# Shaping an antibody Fv against PrtN

Our target is the pyocin activator protein PrtN, from Morganellaceae.

Target sequence: MNTVFLLMAEFETATIPLSDIAERYLGMKPATAEQKASLGLLPLPTFRCNDSQKSPRMVHVSDLATLIDTKRKESKDAMDYVSRKNRTKNKAVHQ

Starting Fv, with heavy and light chains each numbered sequentially: VH: QVQLVQSGAEVKKPGESLKISCKGSGYTFTNQSIGWVRQKPGKGLEWVGIIDPEDSITRYSPSFQGLVTFSADKSSSTAYLQWSSLQASDTAIYYCARVLQVGFSSALDVWGQGTTVTVSS VL: QSVLTQPPSASGTPGQRVTISCSGGSSNIGRGGVNWYQQLPATAPKLLIYNNDERPSGVSDRFSGSKSGTSASLAISGLQSVDEADYFCAALDDSTDLILFGGGTKLTVL

This is the structural model for those sequences.
């Protein structure tokens, strides 16, 4: 499924304020996300539409989609590994 | 042209204080953070930490927390790395670098020439 | 403190292709972009590759990068004696907010 398409349906825009996605998608308060972005320590590209420090930091929907898809794949790979280990151990015990 | 120019080599004794500098030019200094990297003789690169010169917010690597202090002076476009009490184990080259968020990476895109600090007992 | 794992050395002859590996974890290489730095003898490091596979202006296209999962690779094609240097991978670890470096790979051109 196309994550970019789903995000466009949710936000109705290609550029989304960092504050709008900080808690739900980054698991941090908006102020924390802003501080990490300002330092250059947020692993998600951000930009300001204007050169003013008052303009909000924005995230492009395609970059947010990349973040979501990366984390989804990590969870599937971790679950697959655990399931295989448990299945192998259970076979050894019952044989 | 974007440059970071660091202060000259230092020879110190254990227990002495030291403040080294990193002056930026060719860009708006407050727009990007300054990172500090240590390289002990014959060793690799170690992250010391980072300062945002706009508001002086800092992050220190745990290995350096409480051992060094970062500061910045916006008016002179200069960042500083400071020790209150040097140890012989602080002997190293210290680099400053501009930290730039590029794509999904935090890149050190411009480096100073390094400041050699020698601490001998 | 966590570090990224690199081989301590690599070698090749002029004209060959050499690769240097870098291994990390899900909170660093797995989530973010990998950078590579070249350090020529007695000089400051220089950004060689950023965001896994992108080259800054002025860096030869003989250098290329790639990433798969929690591992990354730097490739140098058409090896030249001037490529003899230390190479460091780096990545932001988003669980600790630290930039991690690899231990470095000393490339010798035979």

Every structure and binding outcome here is computed, and none has been checked by experiment.

## Heavy CDR3 and the target's loop

We begin with heavy Gly103 to Val, and predicted binding comes out far weaker than for the starting design, our template. The glycine only grazes target Pro45, and with valine there is no reliable placement of the antibody. Perhaps this turn needs glycine's flexibility or small size.

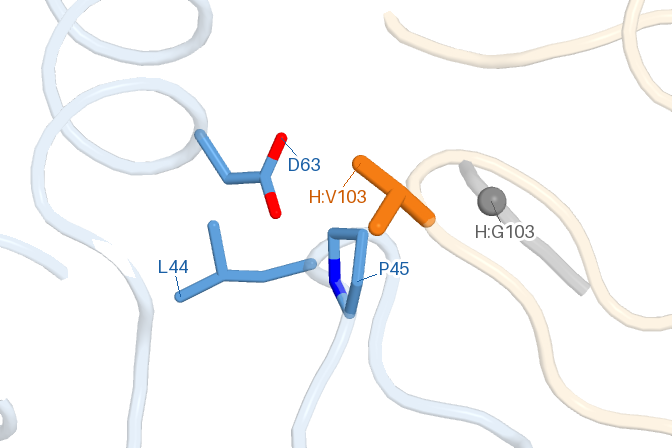
Heavy Gly103 to Val, overlaid on the earlier pose near Leu44, Pro45 and Asp63, with old side chains gray, new ones orange and target residues blue throughout the close-ups. In every panel, a dashed line is a polar contact in that particular model; the text counts only contacts that most of the models share.

Looking at heavy Ser106 to Asp, the computed verdict is strongly unfavorable. Serine hydrogen-bonds to the backbone of target Gly40, while the aspartate variant finds no convincing pose. A negative charge may be costly to bury against this loop.

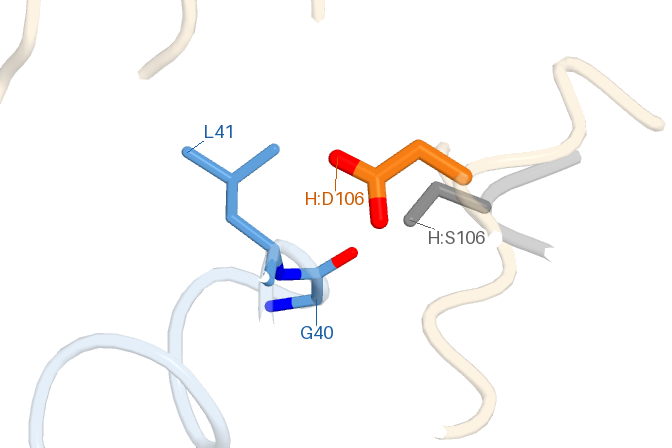
Heavy Ser106 to Asp, overlaid on the earlier pose beside target Gly40 and Leu41.

After heavy Phe104 to Glu, predicted binding is sharply reduced. The ring rests against target Leu44, Pro45, Asp63 and Thr66; with glutamate, the pose becomes uncertain. We have probably lost a broad nonpolar contact while bringing an acid close to Asp63.

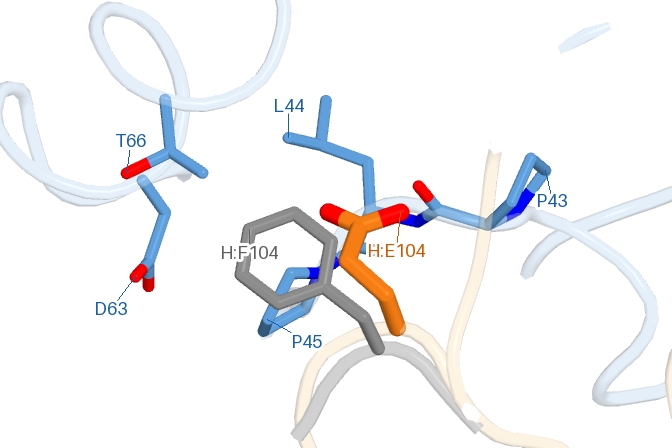
Heavy Phe104 to Glu, overlaid on the earlier pose with target Pro43, Leu44, Pro45, Asp63 and Thr66.

## The light chain and the surrounding loops

Light Leu92 to Ala is unfavorable for predicted binding. Leucine covers target Leu41 and Pro43, whereas alanine hardly reaches Leu41. Light Ile99 and Asp94 pick up contacts, but light Arg31 loses its salt bridge to target Glu74. This hydrophobic patch seems to need the longer side chain.

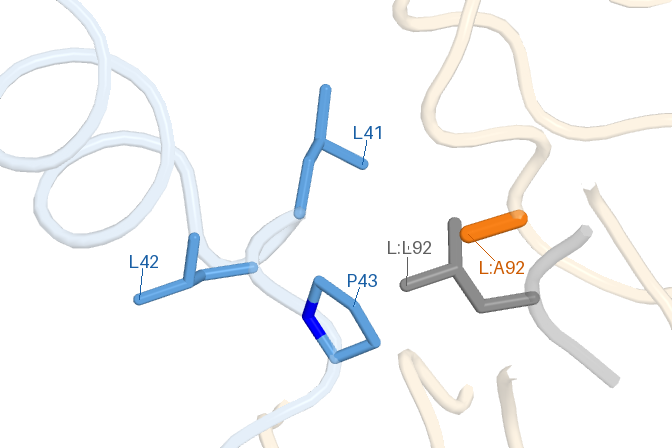
Light Leu92 to Ala, with target Leu41, Leu42 and Pro43.

Now we change heavy Ser33 to Gly, Ile50 to Leu and Ile57 to Arg, along with light Arg31 to Leu. What follows in the prediction is severe impairment. All three original heavy residues touch target Leu39, and Arg31 pairs with Glu74. The variant has no trustworthy pose, and we cannot single out a cause.

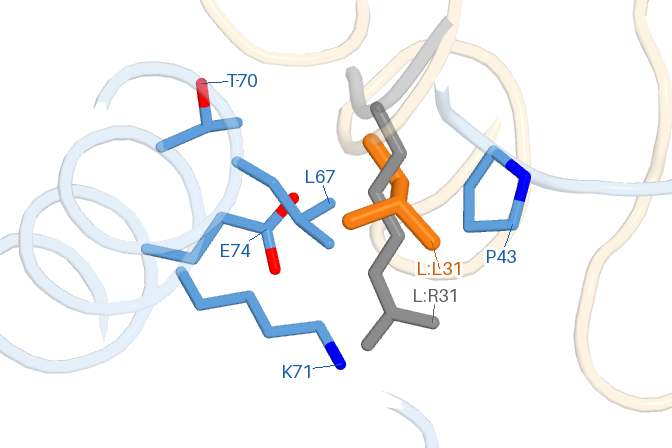
Light Arg31 to Leu, with target Pro43, Leu67, Thr70, Lys71 and Glu74.

Heavy Ile57 to Trp, Gln101 to Tyr and Phe104 to Tyr, together with light Asp94 to Gln, leave a much weaker predicted binder. The original residues meet the target from Gln35 through the Leu42 backbone to Pro45, and the variant cannot be placed with confidence. Crowding by larger side chains is plausible, but untested one at a time.

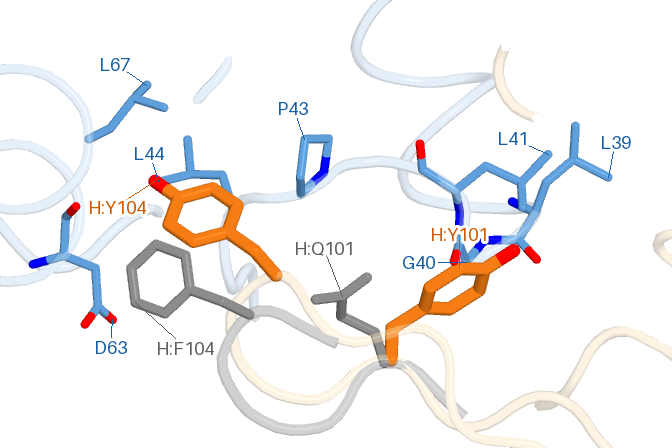
Heavy Gln101 to Tyr and Phe104 to Tyr, overlaid on the earlier pose with target Leu39, Gly40, Leu41, Pro43, Leu44, Asp63 and Leu67.

With heavy Ser33 to Pro and Arg59 to Glu, plus light Gly30 to Asn and Arg31 to Glu, modelled binding comes out far weaker. Again, no dependable pose emerges. Proline cannot keep Ser33's hydrogen bond to target Leu39, and the charge reversals threaten Arg59's bond to Gln35 and Arg31's pairing with Glu74. Any of these could contribute.

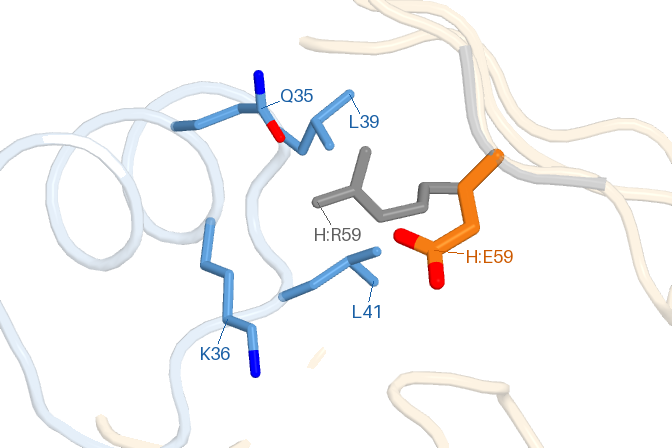
Heavy Arg59 to Glu, overlaid on the earlier pose with target Gln35, Lys36, Leu39 and Leu41.

For light Ser26 to Pro, the computed verdict is neutral. Either residue merely brushes target Glu74, so little seems to be at stake. We keep the serine, and our template is still the starting design.

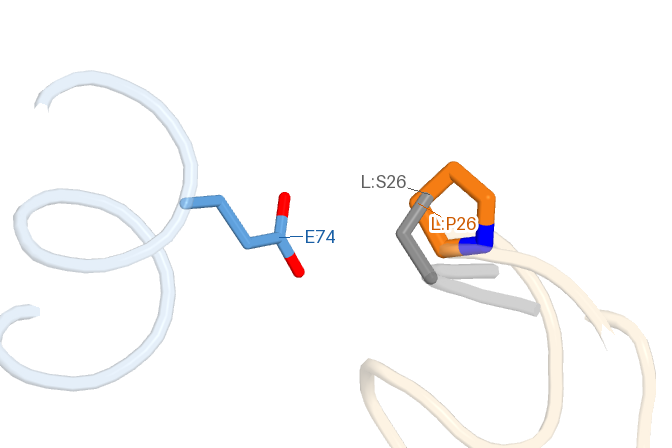
Light Ser26 to Pro, beside target Glu74.

## Heavy CDR1 and CDR2 at Ser38

After heavy Ser33 to Asn, Asp52 to Asn, Glu54 to Gly and Ile57 to Leu, predicted binding is improved. Asn33 keeps the hydrogen bond to the target's Leu39 backbone and adds one to the Ser38 backbone. Asn52 bonds to both the side chain and backbone of Ser38, where aspartate held only the side chain. Heavy Asp55 joins in at Ser38, although heavy Ile50 and Arg59 give up some contacts.

Leu57 lies against Gln35 and Leu39 as isoleucine did, and position 54 makes no lasting contact either way. Amides can donate hydrogen bonds to backbone carbonyls, which may explain the gain, but the credit belongs to the group. All four substitutions enter the template.

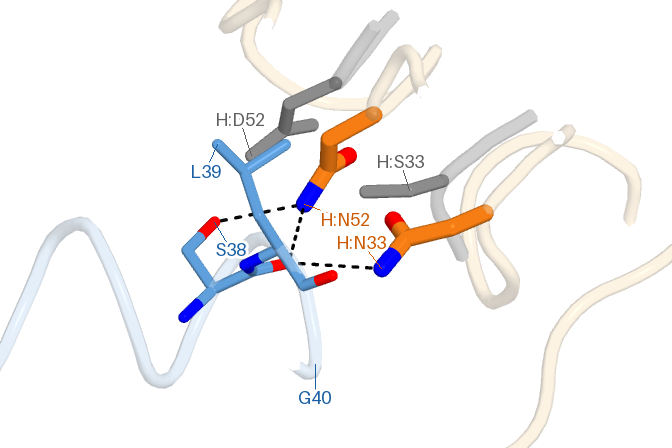
Heavy Ser33 to Asn and Asp52 to Asn, with target Ser38, Leu39 and Gly40.

## Around Gly40 and Pro43

Light Asp94 to Lys is unfavorable for predicted binding. Lysine keeps the contact with target Pro43 and even adds a hydrogen bond to the Leu42 backbone. Across the interface, though, heavy Asn33 lets go of Leu39 and heavy Arg59 of Leu41. The cause is unclear, but an extra local bond evidently guarantees nothing.

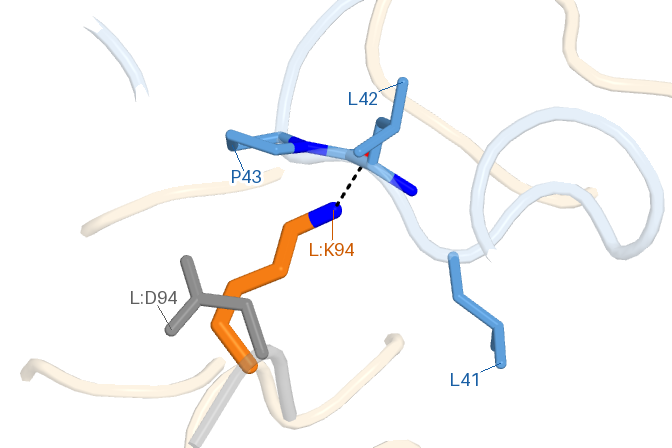
Light Asp94 to Lys, with target Leu41, Leu42 and Pro43.

Next we change light Arg31 to Leu on its own, with no net effect on computed binding. We give up the salt bridge to target Glu74, but also remove a positive charge near Lys71, and leucine nestles against Pro43 and Lys71. These effects may cancel. This hints that the heavy substitutions caused the trouble in round five, though the template has since changed. Arg31 stays.

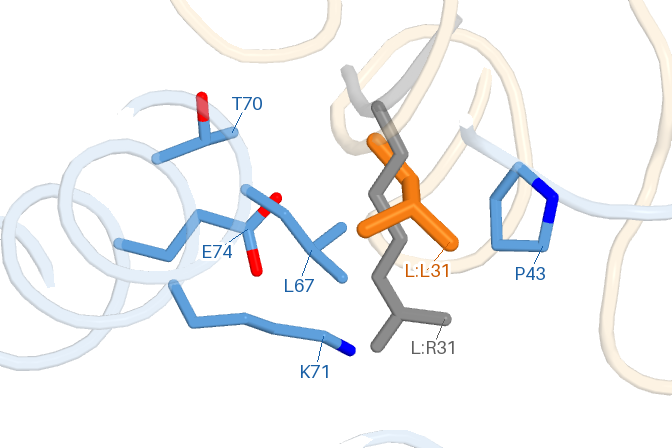
Light Arg31 to Leu, with target Pro43, Leu67, Thr70, Lys71 and Glu74.

Heavy Ser106 to Leu leaves a stronger predicted binder, and becomes the template. The hydrogen bond to target Gly40 gives way to nonpolar contact with that residue. Heavy Gln101 gains Pro45 and light Asp97 gains Leu41, while heavy Asn33 releases Leu39. Recall the aspartate we tried here: glycine leaves its backbone exposed, and a hydrophobic cover seems to suit it better than a charge.

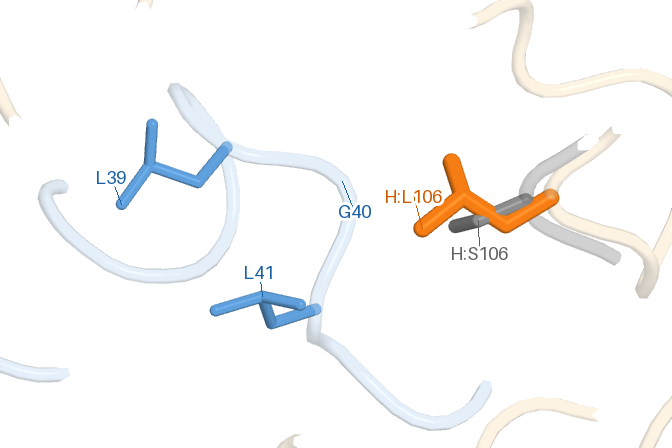
Heavy Ser106 to Leu, with target Leu39, Gly40 and Leu41.

With heavy Ile51 to Phe and Leu57 to Thr, plus light Gly30 to Ser and Asp94 to Gly, predicted binding comes out weaker. Position 51 still only skims target Leu39, and Thr57 adds a hydrogen bond to Ser38. But Ser30 has no stable contact, Gly94 leaves Pro43, and heavy Phe104 slips off Leu44 and Pro45. The lost packing may outweigh the new bond, though no substitution is isolated.

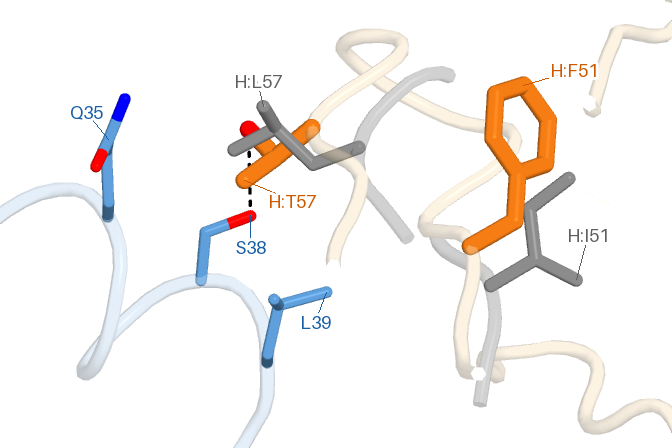
Heavy Leu57 to Thr and Ile51 to Phe, with target Gln35, Ser38 and Leu39.

Looking at light Asp94 to Asn, the computed verdict is unfavorable. Asparagine is nearly the same size, yet scarcely meets target Pro43, and heavy Phe104 again loses Leu44 and Pro45. Since lysine also fares worse, the negative charge may help seat the antibody, although we see no salt bridge to explain it.

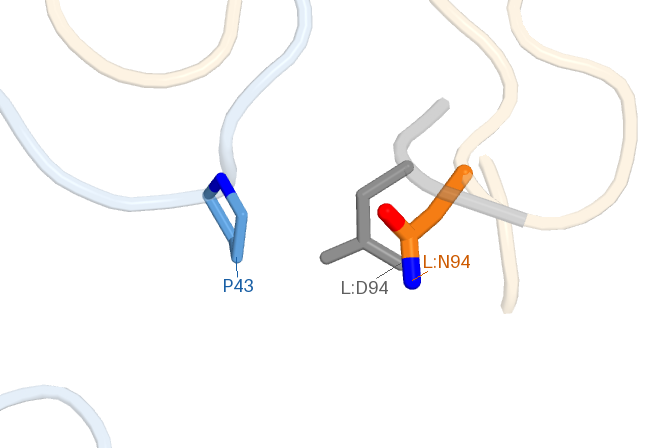
Light Asp94 to Asn, beside target Pro43.

## Polar side chains along the target's loop

After heavy Asn52 to Ala, modelled binding is greatly reduced. Alanine cannot hydrogen-bond to target Ser38 and makes only glancing contact with it and Leu39. Heavy Ile50 also loses Leu39, and heavy Phe104 loses Leu44. This single substitution suggests that Asn52 is an anchor for the wider interface.

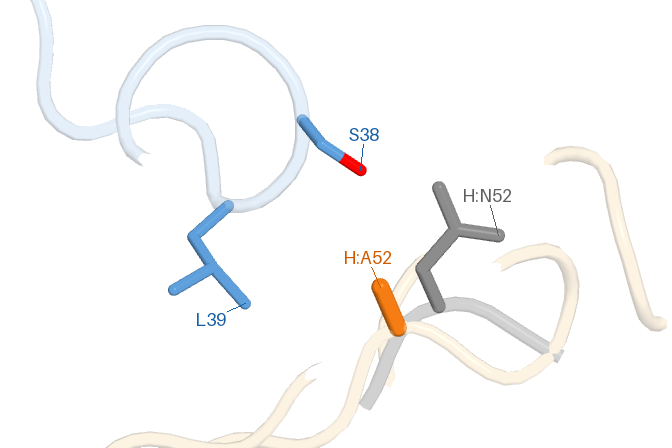
Heavy Asn52 to Ala, with target Ser38 and Leu39.

Heavy Gln101 to Lys is favorable for predicted binding, and we carry it forward. In the current template, glutamine bonds to the backbone of target Leu44 and lies against Pro45. Lysine bonds instead to the backbones of Gly40 and Leu42, while resting on Gly40 and Pro45. Its ammonium group probably suits the loop's carbonyl oxygens, with its long carbon chain supplying the packing.

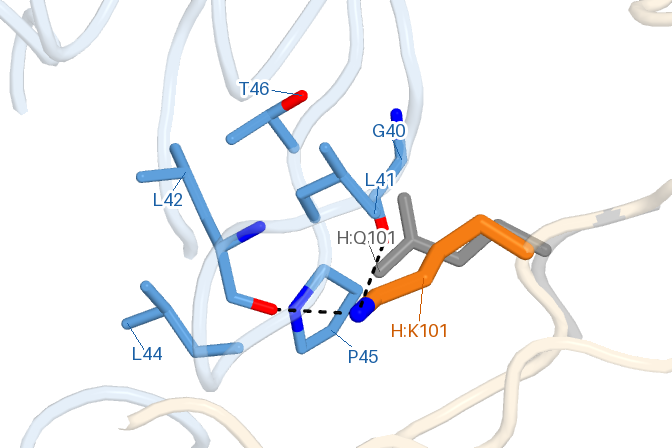
Heavy Gln101 to Lys, with target Gly40, Leu41, Leu42, Leu44, Pro45 and Thr46.

On this template we again change light Asp94 to Asn, and what follows for predicted binding is impairment. Steady contact with target Pro43 disappears, and heavy Leu57, Arg59 and Phe104 lose Leu39, Leu41 and Leu44, respectively. The preference for aspartate holds in both backgrounds, so it stays.

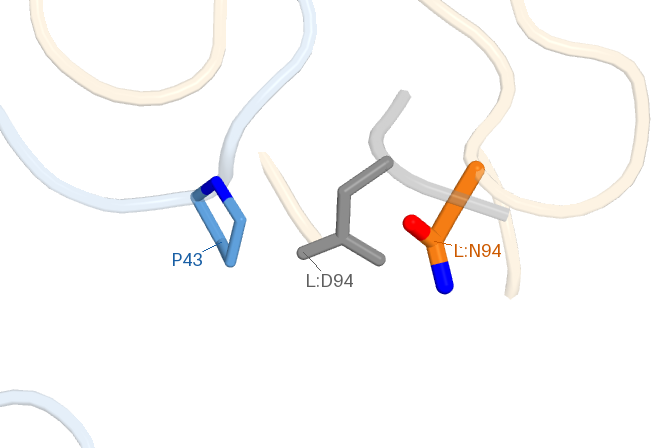
Light Asp94 to Asn, beside target Pro43.

## The interface as a whole

Our best design carries heavy Ser33 to Asn, Asp52 to Asn, Glu54 to Gly, Ile57 to Leu, Gln101 to Lys and Ser106 to Leu, with the light chain unchanged. It is predicted to bind far better than the starting Fv, and its interface is modelled with confidence.

Its sequence is: VH: QVQLVQSGAEVKKPGESLKISCKGSGYTFTNQNIGWVRQKPGKGLEWVGIINPGDSLTRYSPSFQGLVTFSADKSSSTAYLQWSSLQASDTAIYYCARVLKVGFSLALDVWGQGTTVTVSS VL: QSVLTQPPSASGTPGQRVTISCSGGSSNIGRGGVNWYQQLPATAPKLLIYNNDERPSGVSDRFSGSKSGTSASLAISGLQSVDEADYFCAALDDSTDLILFGGGTKLTVL

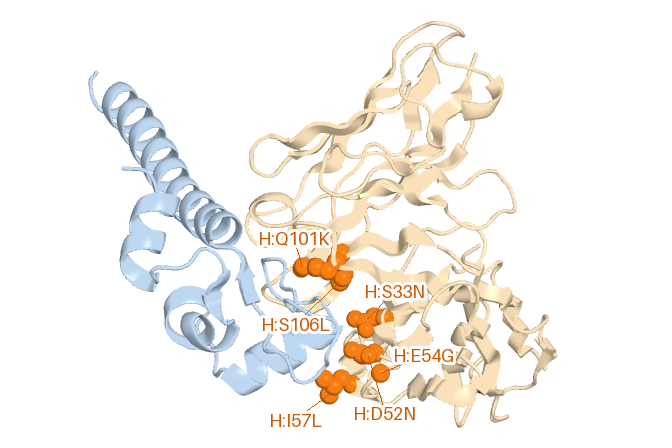
The final complex, with the target pale blue, the binder pale orange and side chains that differ from the start as orange spheres.

So what does PrtN want? The predictions favor a binder that grips the stretch from Ser38 to Pro45. At Ser38, they favor hydrogen-bonding partners, above all heavy Asn52, supported by Asn33 and Asp55. Along the loop backbone, they favor a long, positively charged donor, heavy Lys101, and a hydrophobic cover over Gly40, heavy Leu106.

Around these sits nonpolar packing: heavy Ile50 and Leu57 on Leu39, light Leu92 on Leu41, and the ring of heavy Phe104 across Pro43 to Pro45, Asp63 and Thr66. Light Asp94 is preferred beside Pro43, and light Asp97 keeps a salt bridge to Lys36. The edge near Glu74 looks more tolerant, accepting proline at light 26 or leucine at light 31.

The predictions argue against acids at heavy 104 and 106, valine in place of heavy Gly103, and trimming heavy Asn52 or light Leu92 to alanine. They also caution against accepting a new hydrogen bond without checking what it does to the packing elsewhere.